# Swapping residues in a nanobody against a PepSY domain-containing protein

The target is a PepSY domain-containing protein from the Bacillus cereus group.

Target sequence: MELSKKQLLSRLNKKVNKLFSKKEQEVIQWTDDKEDKVSYSWNFQFEGLNHFLAINKRTGSITHGSYGASK

Starting nanobody, numbered sequentially along the chain: EVQLVESGGGLVQPGRSLTLSCAASGFTVSTRGMGWYRQAPGKQRELVAAIMGSITDYADSVKGRFTISRDNAKNSIYLQMNSLRPEDTALYYCARFRGFFSEEADVWGQGTQVTVSS

The predicted pose of the binder on its target:
């Protein structure tokens, strides 16, 4: 049983607000995203790093990480 | 400075199609969630469609008939409305959401009227 889109978005919104201030969010560069059977995921750039954010559609569990310098 | 300008409304017969456009200025549409609301006379404004990246969400009353889309090159969003019915008659507003994943609007356009009548 998957969470609704509204439930997933609410969790993602809370996570982003916890990770980044409102001013920081104004300069995040969201680059691309995808959906597979298990999750939604996004890539973005912030302060010279590439970031990813993913949410499990069934559990609502969120993973965030950063990697490599962005261009 | 931040502006949303809707266009494409009009009077159409039931069963026909319309495409609404919303041109944004003062910000980049790909950085925010965006959506379309509508308000019929005597009713509360309701969310019709939302787009966050490639995630889309629709009111149950329009699922399968309406499609929201975004064109980053034109800094615009669109609402393709197919199989229009009289109950779709309303003032349609483009909205920018407070955040990328929020569905809470912080900027509104002035609206474009859609009237579906024989």

The structures and binding effects described here may be believable, but all of them are computed and none is measured.

## Round 1: R98->I

The swap R98->I, in the binder's CDR3, is computed to be about neutral relative to the starting design. R98 sits near the target's K22, bringing two positive charges together. Isoleucine removes that pairing but finds no lasting contact of its own, which suggests that the repulsion costs little. The starting design remains the current lead.

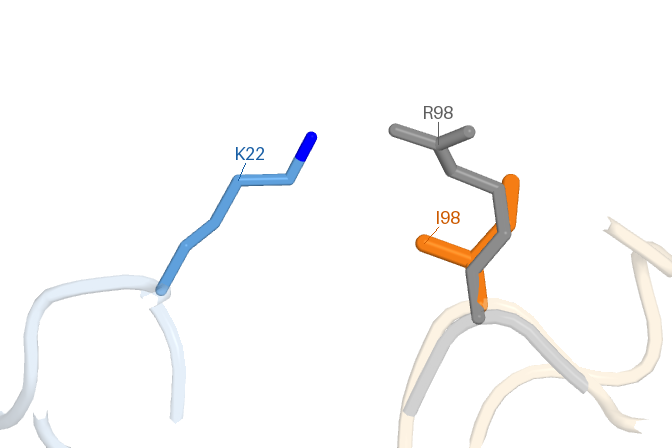
R98->I near the target's K22, with the old side chain in gray, the new one in orange and target residues in blue. The close-ups each come from a single predicted structure, whose polar contacts are dashed; the discussion ignores those that don't recur across predictions.

## Round 2: F100->D

Also in CDR3, F100->D is computed to be strongly unfavorable. The phenylalanine rests against two target tryptophans, W30 and W42, whereas aspartate reaches only W30. Elsewhere, the binder's S54 meets the target's Y40, and framework residue R70 forms a salt bridge with the target's D33, but these gains do not compensate.

A carboxylate is costly to pull out of water, and this aromatic surface probably offers little in return. F100 stays.

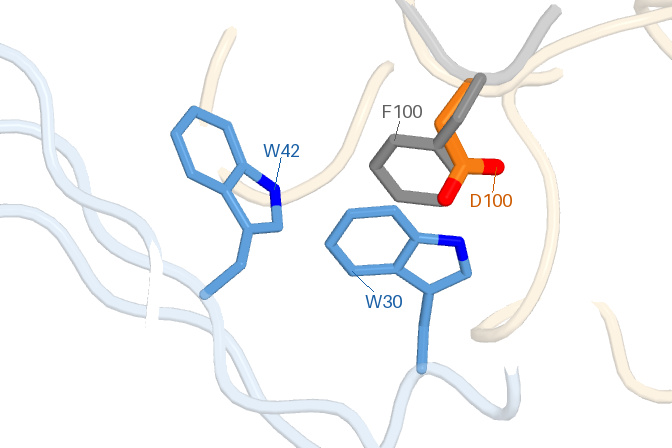
F100->D beside the target's W30 and W42.

## Round 3: S54->R

In CDR2, S54->R makes no appreciable difference to predicted binding. Serine already forms hydrogen bonds to the target's D33 through both backbone and side chain. Arginine keeps the backbone bond, makes a salt bridge with D33, bonds to its backbone and lies along the target's D33, K34 and E35.

Extra contacts need not make a better design: the cost of ordering a long, flexible side chain may cancel them. The swap is not kept.

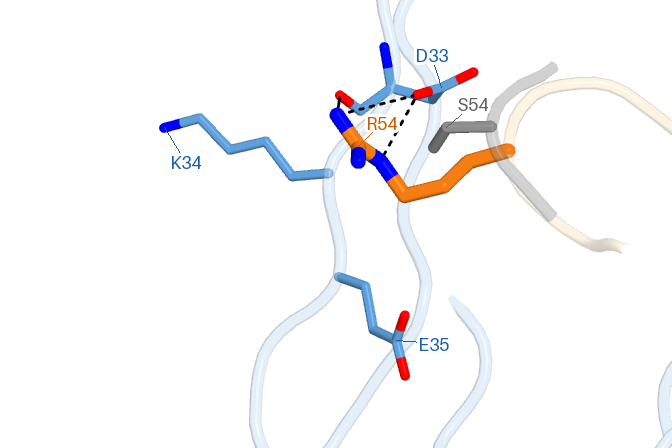
S54->R with the target's D33, K34 and E35.

## Round 4: G53->S

The neighboring CDR2 swap, G53->S, is computed to be roughly neutral. Glycine only grazes the target's D33, while serine forms hydrogen bonds to the target's D33 and W42 and sits against the tryptophan. There appears to be room for a small side chain, though its new bonds may merely replace bonds to water. The current lead keeps G53.

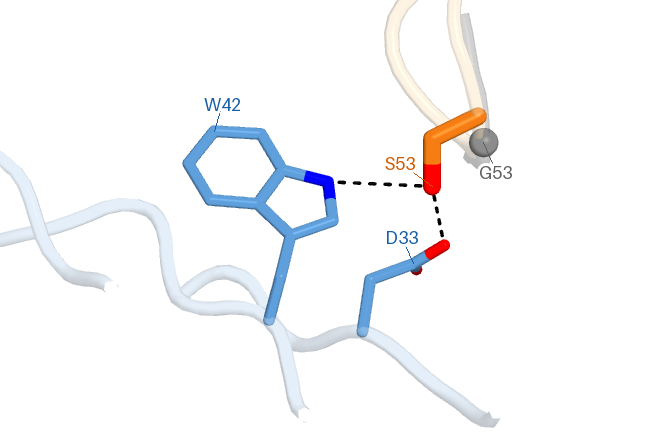
G53->S with the target's D33 and W42.

## Round 5: I55->Y and F101->I

Pairing I55->Y in CDR2 with F101->I in CDR3 is computed to be highly unfavorable. In the current lead, I55 lies against the target's strand residues Y40 and W42. F101 occupies a largely hydrophobic pocket, lined by the target's helical L9, L12, N13 and V16 together with W30, W42 and L53.

After the swaps, the nanobody cannot be placed reliably on the target, so there are no new contacts to inspect. Isoleucine may underfill the pocket, tyrosine may fit poorly at 55, or both. Neither swap is carried forward.

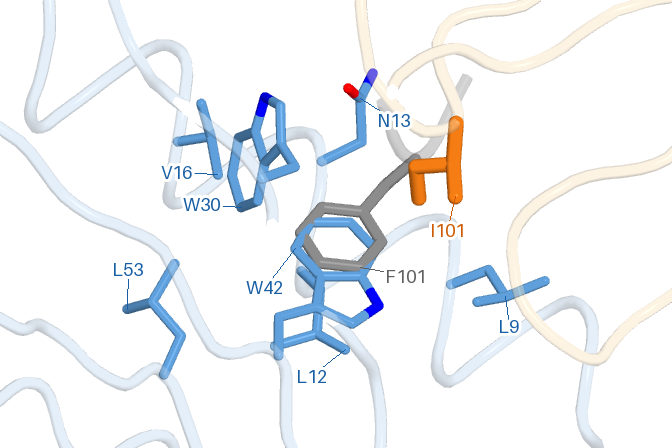
F101->I among the target's L9, L12, N13, V16, W30, W42 and L53.

## Round 6: D57->Q

Predicted binding is essentially unchanged by D57->Q in CDR2. Aspartate makes only glancing contact with the target's K5 and K6. Glutamine settles against K5, while the binder's E103 loses its salt bridge to K6. The gain and loss may offset each other, or both may matter little. D57 remains.

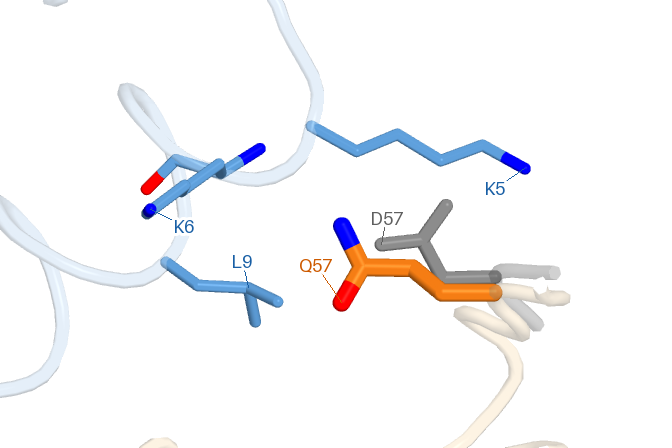
D57->Q near the target's K5, K6 and L9.

## Round 7: I55->T and F100->I

Together, I55->T and F100->I are computed to be unfavorable by a wide margin. Binder position 55 gives up the target's Y40 and W42 and touches K5 instead, and position 100 keeps W30 but loses W42.

Both side chains thus withdraw from the same tryptophan, a plausible source of the damage, although their separate shares are unknown. The current lead is unchanged.

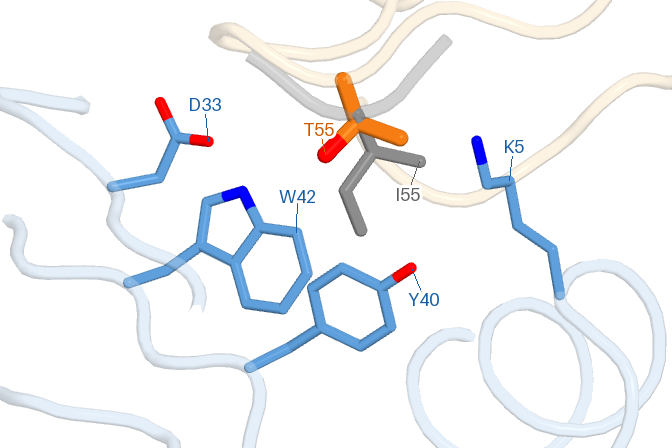
I55->T with the target's K5, D33, Y40 and W42.

## Round 8: I55->E

The single swap I55->E is computed to be unfavorable. Glutamate still lies against the target's Y40 and W42 and adds a salt bridge to K5, but it also brings negative charge close to the target's D33 and E35. The binder's F101 loses contact with the target's L9.

Repulsion and partial burial of a charge probably outweigh the salt bridge, a reminder to check all the neighbors of a new charge. I55 stays.

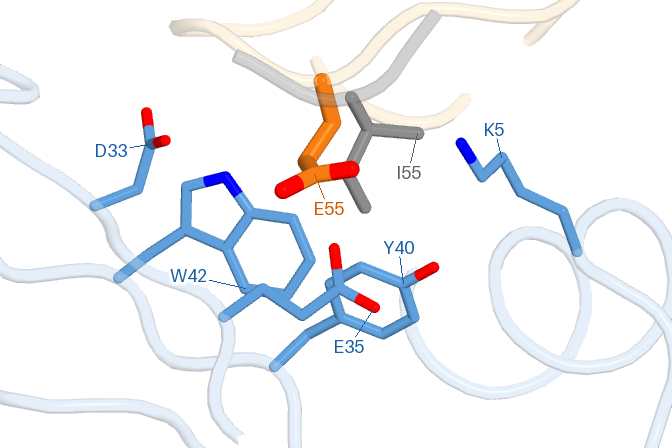
I55->E among the target's K5, D33, E35, Y40 and W42.

## Round 9: T31->S

In CDR1, T31->S is computed to be favorable. Threonine brushes the target's loop residues I28 and W30, and serine, smaller by a methyl group, brushes only W30. These faint contacts do not explain the gain. The design with S31 becomes the current lead.

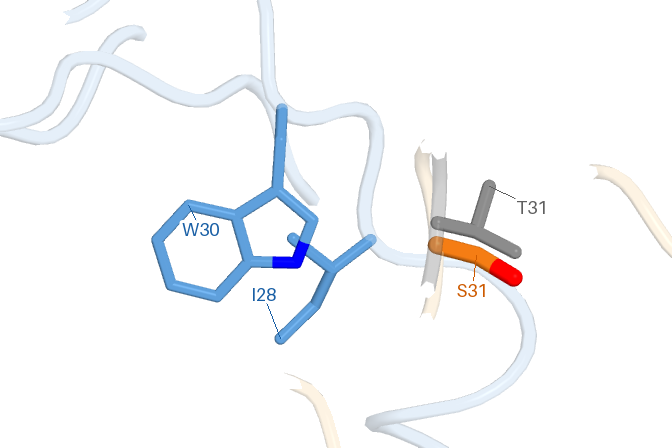
T31->S beside the target's I28 and W30.

## Round 10: F100->L

Made on the S31 design, the CDR3 swap F100->L is computed to be favorable. Leucine keeps the target's W30 and lets go of W42. In CDR2, S54 gains contact with the target's K34 and Y40, and I55 with K5. Meanwhile S54 loses its backbone hydrogen bond to the target's D33, and the binder's E103 leaves the target's L9.

Aspartate and isoleucine at 100 also lose W42, so that loss alone cannot account for rounds 2 and 7. Leucine is uncharged and branches farther from the backbone than isoleucine, which may let it stay against the tryptophan while the loops resettle. L100 joins S31 in the current lead.

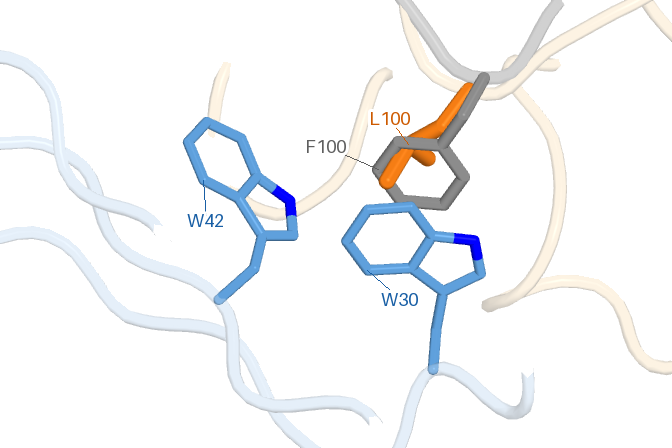
F100->L with the target's W30 and W42.

## Round 11: S31->N and F101->Y

The combination of S31->N in CDR1 and F101->Y in CDR3 is computed to be severely unfavorable. Beforehand, S31 hardly reaches the target's W30, while F101 is surrounded by its pocket. Afterward, the prediction yields no trustworthy arrangement of the complex.

Tyrosine's hydroxyl, added in a mostly nonpolar pocket, is the natural suspect, but the asparagine cannot be cleared. Both swaps are dropped.

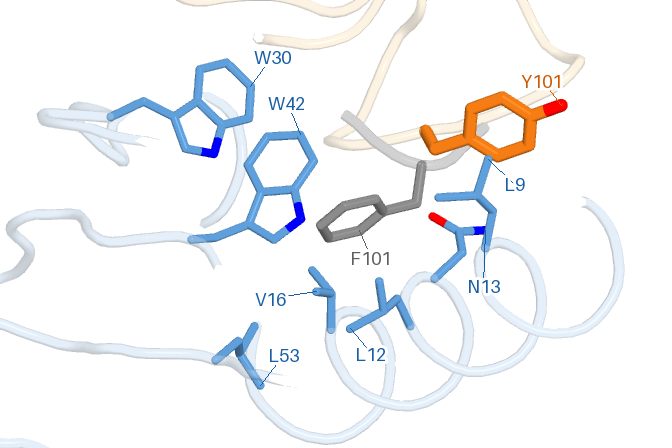
F101->Y among the target's L9, L12, N13, V16, W30, W42 and L53.

## Round 12: R32->K and I55->L

Swapping R32->K in CDR1 along with I55->L in CDR2 is computed to be favorable. Where arginine only skims the target's E26, lysine forms hydrogen bonds to the backbone of E26 and I28. L55 has the same target partners as I55 in the current lead: K5, L9, Y40 and W42.

The binder's S31 now rests on the target's Q29 and makes a backbone-to-backbone hydrogen bond with W30, which the binder's M52 also reaches. F101 loses the target's L9, and E103 loses its salt bridge to K6.

A closer fit of CDR1 to the target's loop may explain the gain, but either swap could contribute. Both enter the current lead.

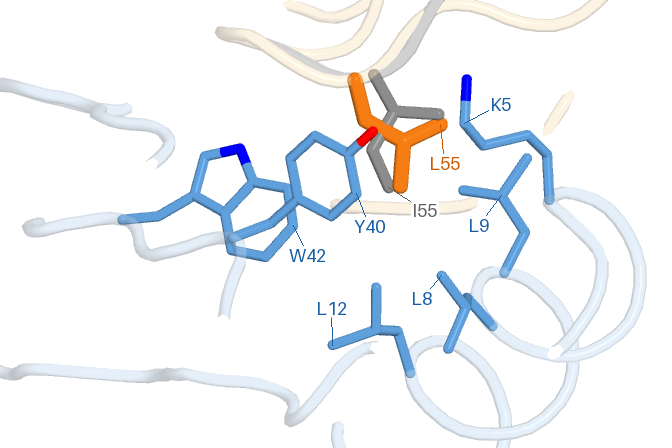
I55->L with the target's K5, L8, L9, L12, Y40 and W42.

## Round 13: G33->W and R98->H

The pair G33->W in CDR1 and R98->H in CDR3 is computed to be strongly unfavorable. In the current lead, G33 lies just within reach of the target's W30, and R98 now forms a salt bridge with the target's E26.

The variant has no dependable modelled position on the target. A bulky tryptophan may not fit where glycine sits, and histidine would probably give up the salt bridge, but the effects cannot be separated. Neither swap is kept.

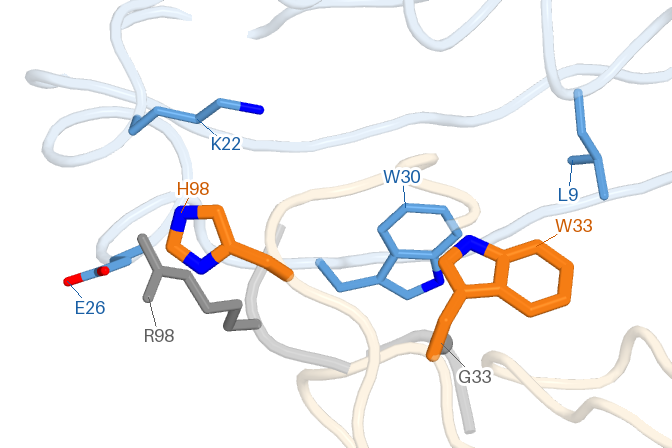
R98->H and G33->W with the target's L9, K22, E26 and W30.

## Round 14: L55->F

With L55->F in CDR2, predicted binding stays about level. Phenylalanine retains the target's K5, L9, Y40 and W42 and extends to L8. The binder's F101 and E103 both regain L9, and F101 adds a backbone hydrogen bond to the target's N13.

The site seems to accept a larger hydrophobic group without rewarding it, so an aromatic ring at 55 is unlikely by itself to explain round 5. L55 stays.

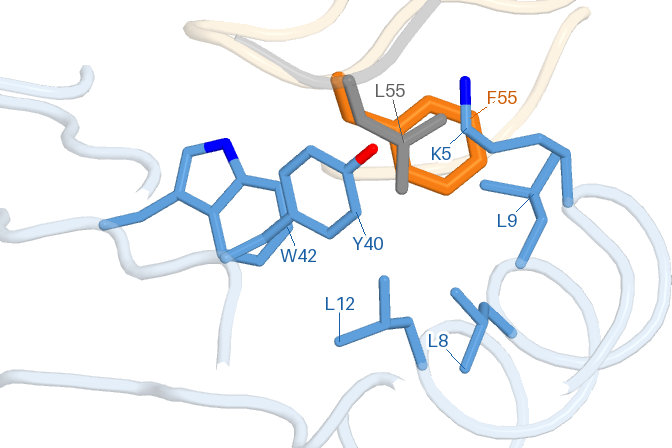
L55->F with the target's K5, L8, L9, L12, Y40 and W42.

## Round 15: L100->R

In CDR3, L100->R is computed to be very unfavorable. By this stage, L100 nestles among the target's V16, I28, W30 and F44, with a backbone hydrogen bond to Q25. Arginine keeps only W30.

CDR1 shifts too: S31 loses its contacts with the target's Q29 and W30, and K32 trades its bond to the E26 backbone for a salt bridge with that residue. Renewed contact of the binder's F101 and E103 with the target's L9 does not make up the difference. Since both aspartate and arginine fare badly at 100, this patch probably disfavors charge of either sign. The current lead keeps L100.

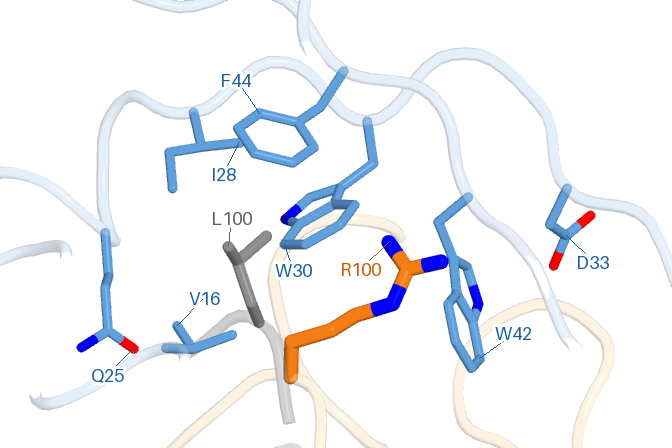
L100->R with the target's V16, Q25, I28, W30, D33, W42 and F44.

## Round 16: R98->Y

The CDR3 swap R98->Y is computed to be close to neutral. Tyrosine gives up arginine's salt bridge with the target's E26 but lies against both K22 and E26. The binder's K32 gains a hydrogen bond to the target's Q25 backbone, and L100 reaches the target's F20.

The salt bridge appears replaceable, which points toward G33->W as the problem in round 13 without proving it. R98 is retained.

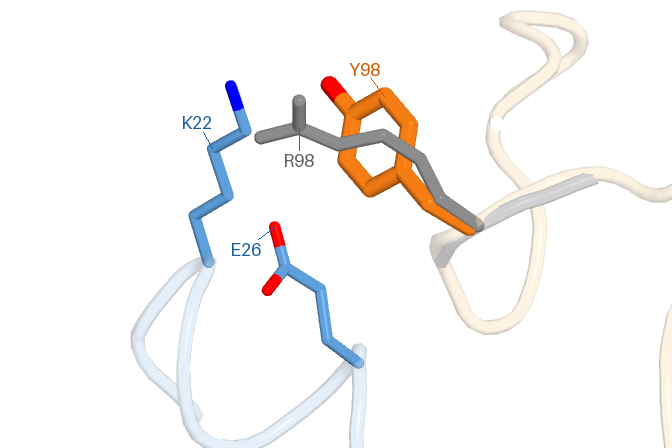
R98->Y beside the target's K22 and E26.

## Round 17: S31->M and D57->S

Combining S31->M in CDR1 with D57->S in CDR2 leaves computed binding about where it is. Methionine preserves serine's contact with the target's Q29 and the backbone bond to W30, which needs no particular side chain. D57, by now resting on the target's K5 and K6 and salt-bridged to K6, gives way to a serine that only grazes K5, K6 and L9.

The binder's K32 again picks up the target's Q25 backbone, and L100 picks up F20, so compensation is possible. Neither swap is adopted.

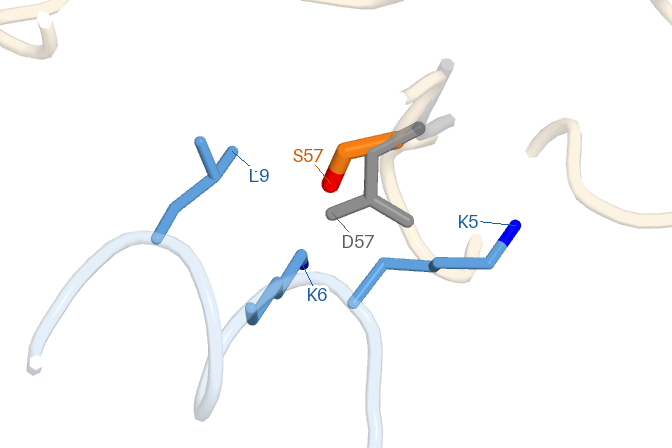
D57->S near the target's K5, K6 and L9.

## The final design

The best design is the one from round 12, carrying T31->S, R32->K, I55->L and F100->L. Its predicted binding is far more favorable than that of the starting nanobody, and its interface is modelled with confidence.

Final sequence: EVQLVESGGGLVQPGRSLTLSCAASGFTVSSKGMGWYRQAPGKQRELVAAIMGSLTDYADSVKGRFTISRDNAKNSIYLQMNSLRPEDTALYYCARFRGLFSEEADVWGQGTQVTVSS

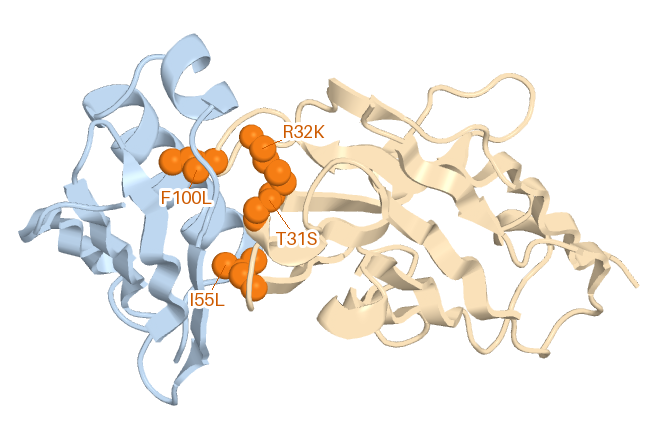
The whole final complex, with the target in pale blue, the binder in pale orange and the side chains that differ from the start as orange spheres.

## What this target wants from a binder

The predictions favor a hydrophobic core built around the target's W30 and W42. The binder's F101 fills the pocket they form with L12, N13, V16 and L53, and is best left as phenylalanine, although it is only ever replaced alongside another swap. Position 100 favors leucine against the target's V16, I28, W30 and F44. Position 55 suits a nonpolar side chain against Y40 and W42, with leucine and phenylalanine about equal. The binder's M52, never varied, adds contact with the target's L9 and W30.

Around that core, the favored design makes polar contacts. Its S31 and K32 bond to the target's backbone at E26, I28 and W30, while S54 and R70 engage the target's D33 and the backbone of T56 bonds to K5. Binder positions 53, 54, 57 and 98 each tolerate some change, but extra contacts there bring no predicted gain.

The predictions argue against charge at 100 and negative charge at 55. On the less certain evidence of paired swaps, they also discourage isoleucine or tyrosine at 101, a bulky residue at 33, and threonine at 55 combined with isoleucine at 100.